# Designing a minibinder against an aldolase

The surface this binder covers is a helical stretch rich in aromatic side chains, bordered by strands and loops that carry hydrophobic residues and lysines. It belongs to 2,4-dihydroxyhept-2-ene-1,7-dioic acid aldolase from candidate division WS6 bacterium GW2011_GWF2_39_15, and the sequence may represent one domain of the protein.

Target sequence: MNVNTYIKEFDKWSALKKSIEKRSVIPYFKEKDIWWINMGVNIGYEEDGKGEEFKRPVLILKKLGKYSFLGIPLSTKIKERIGYLKLYFKGEIVSAIISQMRIYSTKRILRKMGRIDNNQFDRIKGDIWKMYFCPPNITKGVKGY

Starting binder: DKERLEEVKKELEEELKAKGRTDEQVEIALKAYDYIAENFMPNFGSPENLKMFILVMIEKHYGPNQ

Backbone model:
Amino acid sequence: MNVNTYIKEFDKWSALKKSIEKRSVIPYFKEKDIWWINMGVNIGYEEDGKGEEFKRPVLILKKLGKYSFLGIPLSTKIKERIGYLKLYFKGEIVSAIISQMRIYSTKRILRKMGRIDNNQFDRIKGDIWKMYFCPPNITKGVKGY
Amino acid sequence: DKERLEEVKKELEEELKAKGRTDEQVEIALKAYDYIAENFMPNFGSPENLKMFILVMIEKHYGPNQ
Repeated sequence: MNVNTYIKEFDKWSALKKSIEKRSVIPYFKEKDIWWINMGVNIGYEEDGKGEEFKRPVLILKKLGKYSFLGIPLSTKIKERIGYLKLYFKGEIVSAIISQMRIYSTKRILRKMGRIDNNQFDRIKGDIWKMYFCPPNITKGVKGY
Repeated sequence: DKERLEEVKKELEEELKAKGRTDEQVEIALKAYDYIAENFMPNFGSPENLKMFILVMIEKHYGPNQ
């Protein structure tokens, strides 16, 4: 068995980050958009970007002023797992990984892939709410934290 | 830092009340703040970012005039 089948390119990502940091032109983007972004490489099983640009599609949940946004990474891997939601986009089923939602710099934004419809966006917002605001202990027995 | 985390939690509470959120909505937000800080802080990177996320989600869930 080849234990080196996937090797994270941390040094190449570090070099690309220097270039990303210098960006000053940010494309127009809005809620419900799906964009390729420079995702980079992360630790363990956290989602990484692919290819020489370390890119991954991200669903835009909300702009947070001029310099950042809340984004949800997408994956072609479909899993029946907490935090993985099915999303239908351009005739394909993909996962929206709401457990790995994070705030990203707008400098990471690359190219637009499209937008999702209101019904799916509303469903995803509801599932984000459930995951982050409705764990079993938060609504029933919060007396001690 | 623990001190900054508690400072931002207090700011979150004040901002929610200033927006007219009910005691129940404020309680839910502050409990979520603690839960997320404990379990998902790397997602957000800072207490300020966590506060922004919670403010966004409260508004999206309850609407702007609660």

The binder has 66 residues and meets the target through helices 2 and 3. All structures and outcomes here are computational predictions about the interface, not measurements. Each trial adds mutations to the template, the best design so far, and is compared with it.

## Across helices 2 and 3

What happens when we change phenylalanine 40 to tyrosine and lysine 60 to tryptophan?

Result: The pair is favored by the calculation and becomes the template. On helix 2, Tyr40 keeps phenylalanine's contacts with the target's Met131 and Tyr132. On helix 3, Lys60 forms a salt bridge with the target's Glu31 but sits near its positive Lys62 and Lys125. Trp60 gives up the bridge and lies against both lysines and the target's Leu61. Replacing repulsion with packing may help, though neither mutation is tested alone.

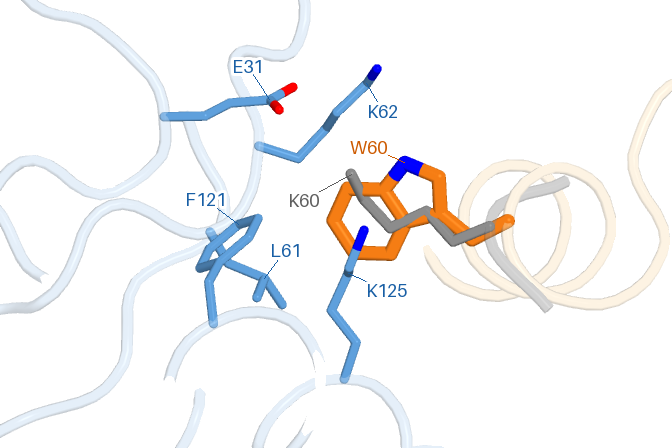
Lysine 60 to tryptophan, with the old side chain gray, the new one orange, and target residues including Glu31, Lys62 and Lys125 blue. Only one of the repeated predictions is pictured each time, with dashes for its possible hydrogen bonds; the description keeps to bonds found in a majority of the models.

What about valine 56 to isoleucine with histidine 61 to lysine, both on helix 3?

Result: The calculation sees little difference, so the template stays. Position 56 still touches the target's Lys62, and position 61 its Trp129, where lysine's long carbon chain can plausibly stand in for a ring.

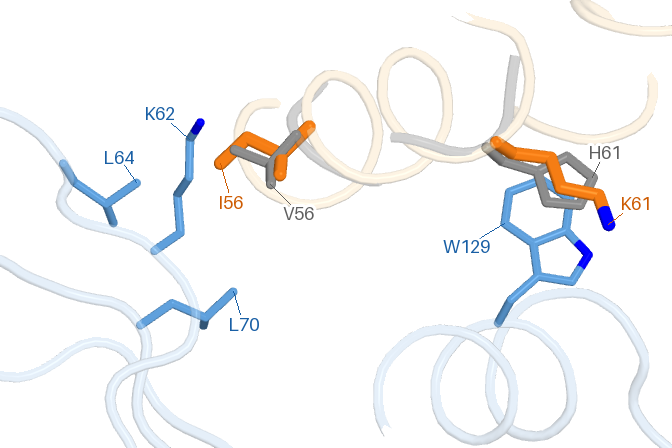
Valine 56 to isoleucine and histidine 61 to lysine, with the target's Lys62 and Trp129.

How does the binder respond to asparagine 43 to glutamine and isoleucine 54 to leucine?

Result: These mutations are expected to reduce affinity. Asn43 on helix 2 hydrogen-bonds to the target's backbone at Ser99 and Met101, whereas the longer glutamine keeps only the Ser99 bond. On helix 3, Leu54 preserves the contact with the target's Phe133, but the binder's Phe53 loses it. Either loss could matter.

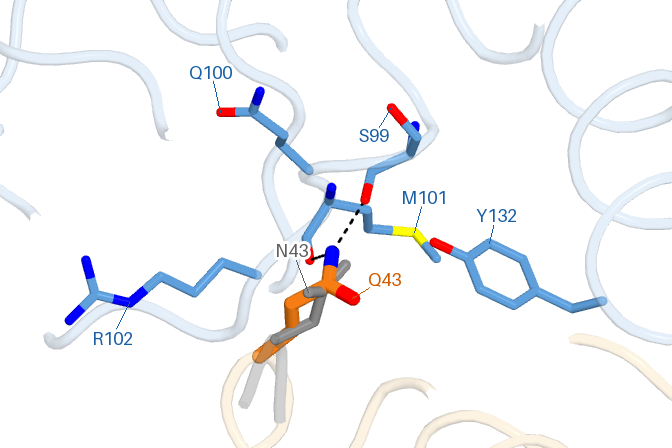
Asparagine 43 to glutamine, beside the target's Ser99 and Met101.

And asparagine 43 to isoleucine, together with histidine 61 to tryptophan?

Result: The calculation strongly disfavors them. Ile43 rests on the target's Met101, but its side chain cannot hydrogen-bond, which may leave backbone groups unsatisfied. Trp61 keeps the target's Trp129 and adds Gly126 without rescuing the pair.

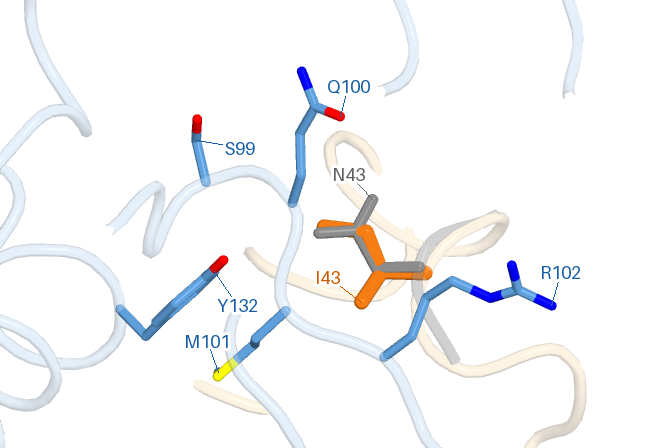
Isoleucine replacing asparagine 43, near the target's Ser99 and Met101.

## Around the target's Trp129 and Phe133

What follows from isoleucine 28 to leucine and isoleucine 58 to valine?

Result: Predicted affinity is about the same. Leu28 on helix 2 retains the target's Trp129 and adds Ile138. The shorter Val58 on helix 3 retains Trp129 but loses Phe133, as does the binder's Phe53. Gains and losses may cancel.

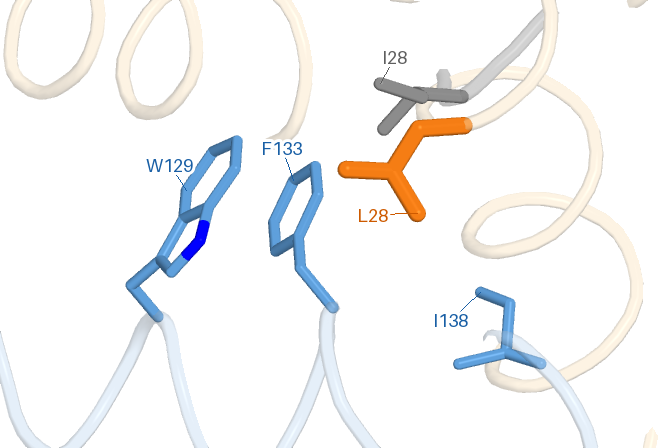
Isoleucine 28 to leucine, among the target's Trp129, Phe133 and Ile138.

Suppose we change alanine 32 to valine and methionine 52 to leucine?

Result: This combination is disfavored by the calculation. On helix 2, Val32 adds the target's Ile138 to alanine's Phe133 contact, but the binder's Ile28 comes off Trp129, perhaps displaced by the added bulk. On helix 3, Leu52 lacks methionine's contact with the target's Leu64.

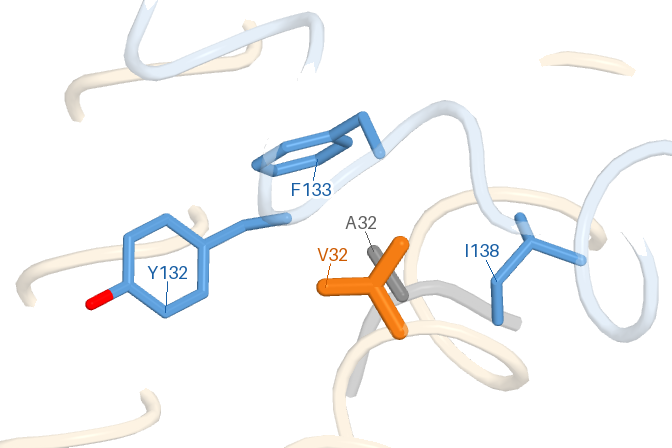
Alanine 32 to valine, facing the target's Phe133 and Ile138.

How do tyrosine 35 to histidine and methionine 57 to lysine fare?

Result: They are expected to reduce affinity sharply. His35 on helix 2 still meets the target's Pro135. Lys57 on helix 3 keeps methionine's neighbors, the target's Ile128, Trp129 and Phe133, but brings a charge among them that is probably costly to bury. Elsewhere, the binder's Trp60 gains the target's Phe121, and Met52 loses Leu64.

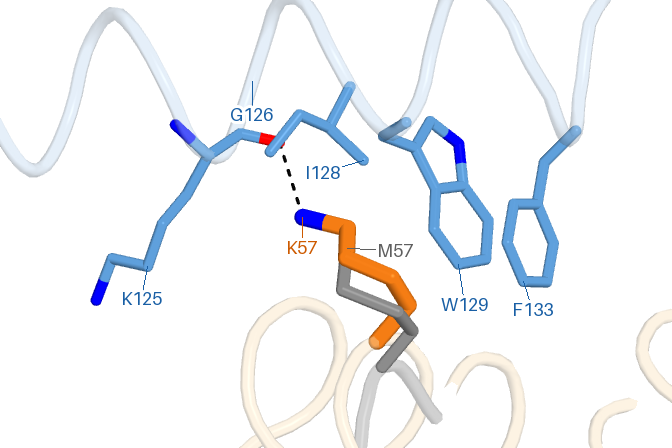
Methionine 57 to lysine, with the target's Ile128, Trp129 and Phe133.

What do tyrosine 40 to glycine and isoleucine 58 to leucine do?

Result: The calculation is roughly indifferent. Leu58 keeps the target's Trp129 and Phe133, while Gly40 gives up Met131 and Tyr132. The binder's Asn43 also loses its Ser99 bond, and Tyr35 and Phe53 lose some packing. New contacts may compensate, as the binder's Ile28, Met41 and Pro42 reach the target's Phe133, Ser99 and Met101, respectively.

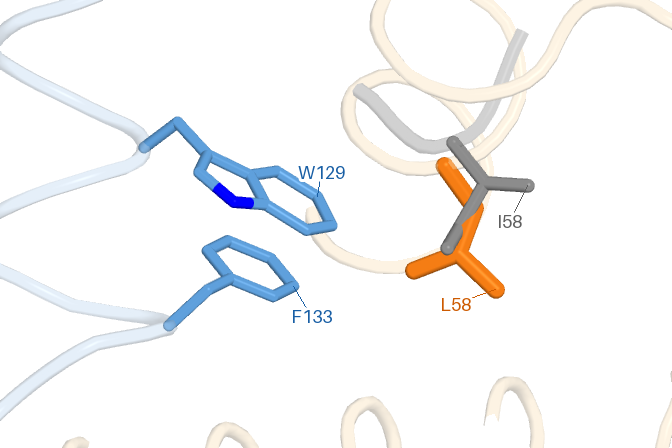
Isoleucine 58 to leucine, against the target's Trp129 and Phe133.

What if we change alanine 32 to serine and isoleucine 54 to valine?

Result: Little change in affinity is expected. Both positions stay on the target's Phe133, and the binder's Ile36 joins them. Serine is close to alanine in size and valine remains hydrophobic, which may explain the tolerance.

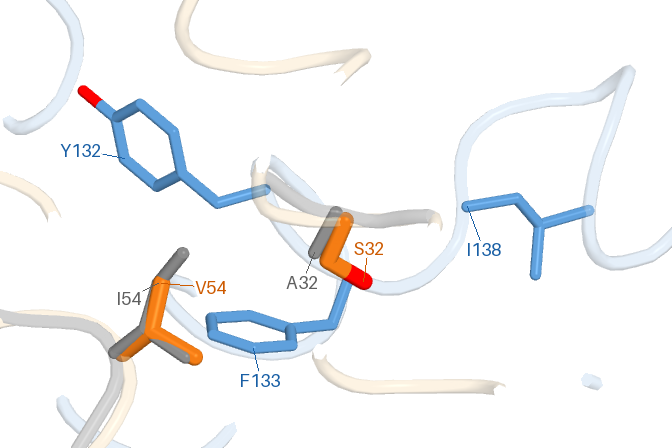
Alanine 32 to serine and isoleucine 54 to valine, with the target's Tyr132, Phe133 and Ile138.

## Along helix 3

Where do methionine 52 to glutamate and histidine 61 to proline lead?

Result: The pair is strongly disfavored by the calculation. Position 52 loses the target's Leu64, position 61 loses Trp129, and the binder's Ile58 leaves Phe133. Glutamate is a poor partner for leucine, and proline may distort the helix, so both could contribute.

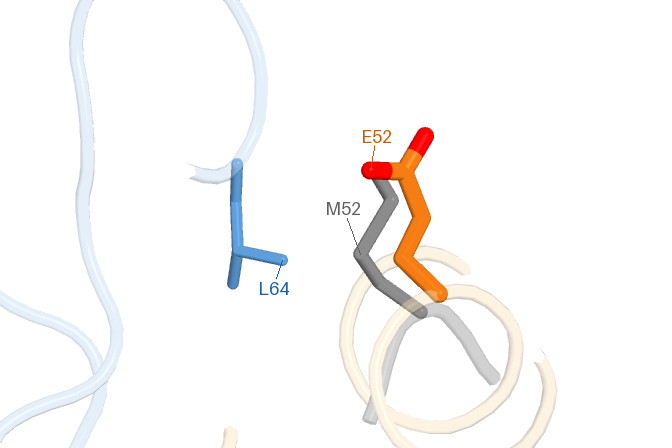
Methionine 52 to glutamate, near the target's Leu64.

What about histidine 61 to phenylalanine with tyrosine 62 to methionine?

Result: Affinity is expected to fall. Both positions still touch the target's Trp129, Phe61 adds Lys125 and Gly126, and the binder's Asn43 gains a hydrogen bond to Tyr132. These contacts do not explain the decline.

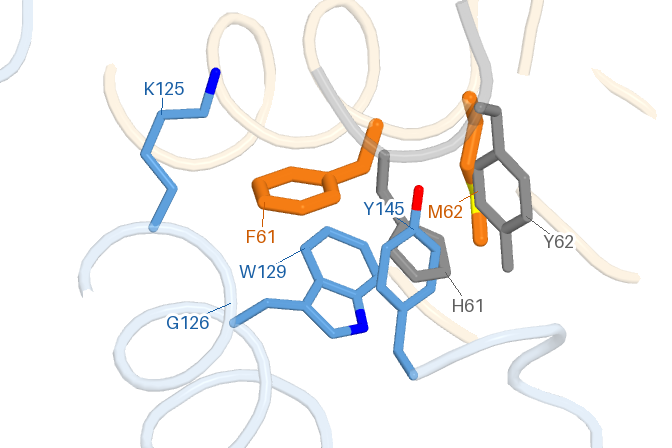
Histidine 61 to phenylalanine and tyrosine 62 to methionine, with the target's Lys125, Gly126 and Trp129.

## Helix 2 and its neighbors

What is the effect of alanine 29 to serine and tyrosine 35 to phenylalanine?

Result: The calculation rates this level with the template. Ala29 only grazes the target's Phe133, and serine makes no lasting contact. Phe35 keeps the target's Pro135 and also meets Tyr132, suggesting that the ring matters more than the hydroxyl.

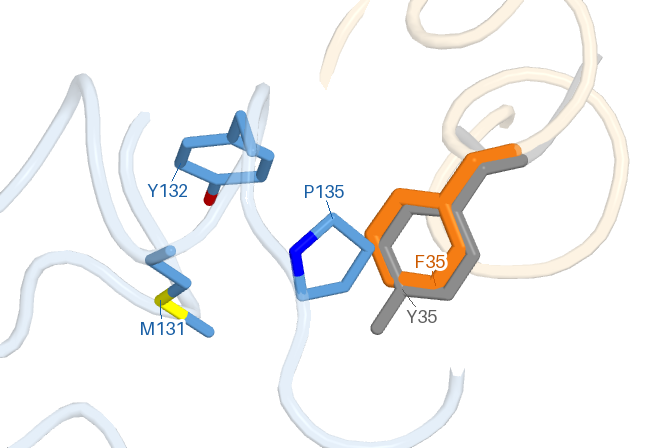
Tyrosine 35 to phenylalanine, beside the target's Tyr132 and Pro135.

How does the interface take alanine 32 to phenylalanine and asparagine 43 to valine?

Result: A large reduction in affinity is expected. Phe32 spreads beyond the target's Phe133 to Tyr132, Pro135, Ile138, Thr139 and Tyr145. The binder's Ile28 moves from Trp129 to Thr139, Val142 and Tyr145, while its Tyr40 and Met52 lose the target's Met131 and Leu64. Val43 forfeits asparagine's hydrogen bonds. The new packing apparently cannot pay for these disruptions.

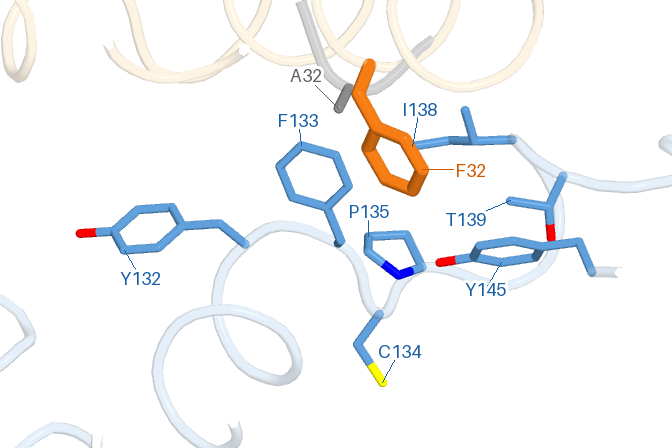
Alanine 32 to phenylalanine, among the target's Tyr132, Phe133, Pro135 and Ile138.

And glutamate 27 to leucine with phenylalanine 44 to tyrosine?

Result: The calculation disfavors them. Position 27 has no stable target contact in either form. Phe44 brushes the target's Leu70 and Met101, Tyr44 brushes only Met101, and the binder's Ile28 gains Phe133. Such small differences leave the cause unclear.

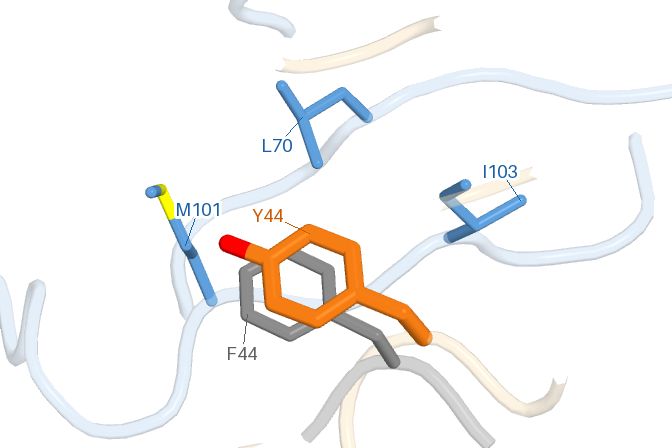
Phenylalanine 44 to tyrosine, near the target's Leu70, Met101 and Ile103.

What comes of alanine 32 to proline and asparagine 49 to aspartate?

Result: The pair is expected to reduce affinity. Position 32 stays on the target's Phe133 and position 49, on helix 3, stays on Ile103. However, the binder's Ile58 and Tyr62 lose Phe133 and Trp129, respectively. Proline may bend helix 2, and aspartate puts a charge beside a hydrophobic residue.

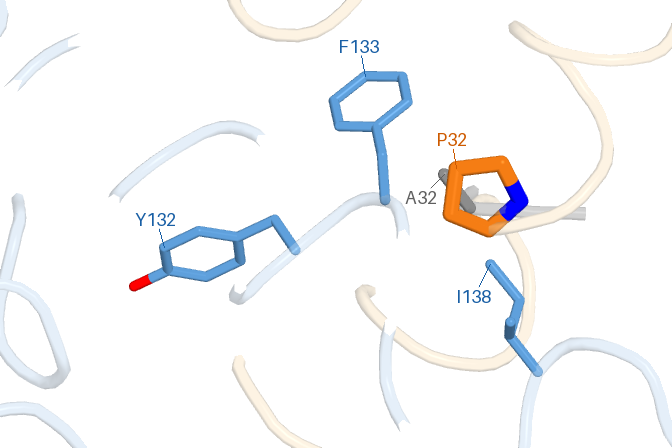
Alanine 32 to proline, with the target's Tyr132, Phe133 and Ile138.

## From the target's strands to its aromatic patch

What happens with valine 56 to tryptophan and histidine 61 to lysine?

Result: These mutations are expected to enhance affinity, and both enter the template. Valine touches only the target's Lys62, whereas Trp56 also covers its Leu61 and Lys125. The binder's Lys61 stays on Trp129. The earlier, neutral design with Ile56 and Lys61 differs only at position 56, which points to tryptophan, whose broad ring suits leucine and lysine side chains.

The binder also shifts. Its Asn43 packs against the target's Arg102 and forms a backbone-to-backbone hydrogen bond with Ile103, and its Phe44 settles on Leu70. In exchange, Tyr40, Asn49 and Phe53 release the target's Met131, Ile103 and Tyr132, respectively.

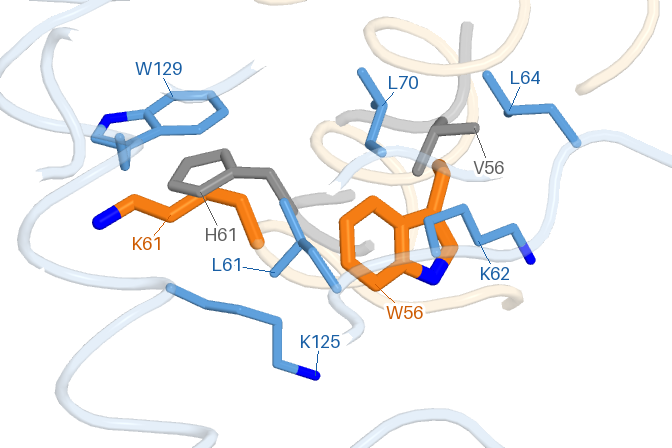
Valine 56 to tryptophan and histidine 61 to lysine, with the target's Leu61, Lys62, Lys125 and Trp129.

What about glutamate 24 to leucine and glutamate 27 to aspartate, on helix 2?

Result: Expected affinity hardly moves, and the template stays. Glu24 only skims the target's Lys143 and Tyr145, and neither replacement holds a contact. The binder's Lys31 loses the target's Val142, apparently at little cost.

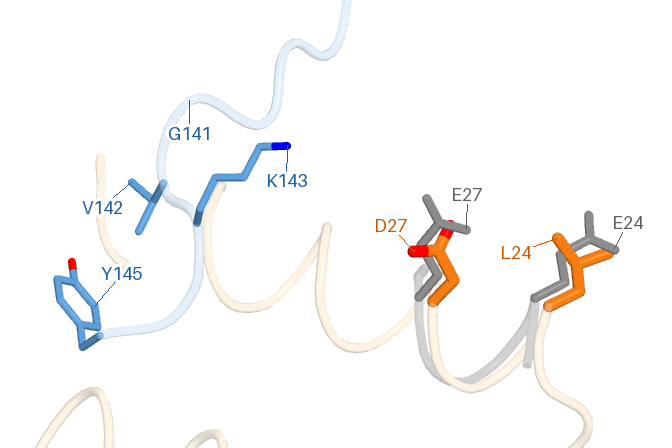
Glutamate 24 to leucine and glutamate 27 to aspartate, near the target's Val142, Lys143 and Tyr145.

How do alanine 32 to glutamate and isoleucine 58 to leucine compare with the template?

Result: They are heavily disfavored by the calculation. Leu58 keeps the target's Trp129 and Phe133 and appeared in a neutral pair earlier, so suspicion falls on Glu32, which presses a larger, charged side chain against the target's Tyr132 and Phe133. The binder's Ile28 loses Trp129, and its Tyr35 loses Tyr132 and Pro135.

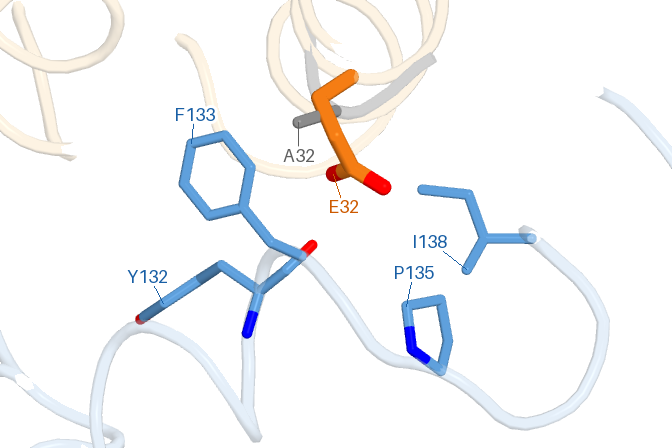
Alanine 32 to glutamate, facing the target's Tyr132 and Phe133.

## What this target asks of a binder

The best design carries Tyr40, Trp56, Trp60 and Lys61. The calculation favors it over the start and models its interface with confidence.

Final binder: DKERLEEVKKELEEELKAKGRTDEQVEIALKAYDYIAENYMPNFGSPENLKMFILWMIEWKYGPNQ

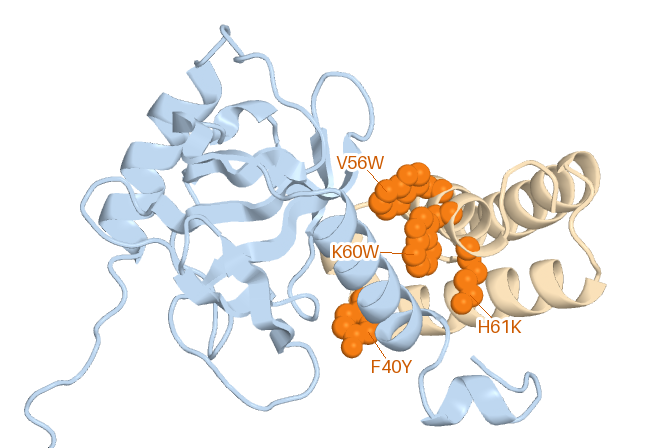
The final complex, with the target pale blue, the binder pale orange, and side chains that differ from the start as orange spheres.

The predictions favor tryptophans at binder positions 56 and 60, beside the target's lysines. In the final model Trp56 covers the target's Leu61, Lys62 and Lys125, while Trp60 lies on Lys125 and Gly126 and hydrogen-bonds to Asp122.

They also favor a hydrophobic face, formed by the binder's Ile28, Phe53, Ile54, Met57 and Ile58, over the target's Trp129 and Phe133. Conservative swaps at 28, 54 and 58 can be tolerated. The preferred designs keep a small residue at 32, an aromatic ring at 35, asparagine at 43 for backbone hydrogen bonding, and methionine at 52 against the target's Leu64.

Since the mutations come in pairs, the warnings are inferences. The predictions argue against bulk or charge at 32, charge at 57, replacing Asn43 or Met52, large hydrophobic rings at 61, and proline within either helix. Extra contacts alone are no guarantee of better predicted affinity.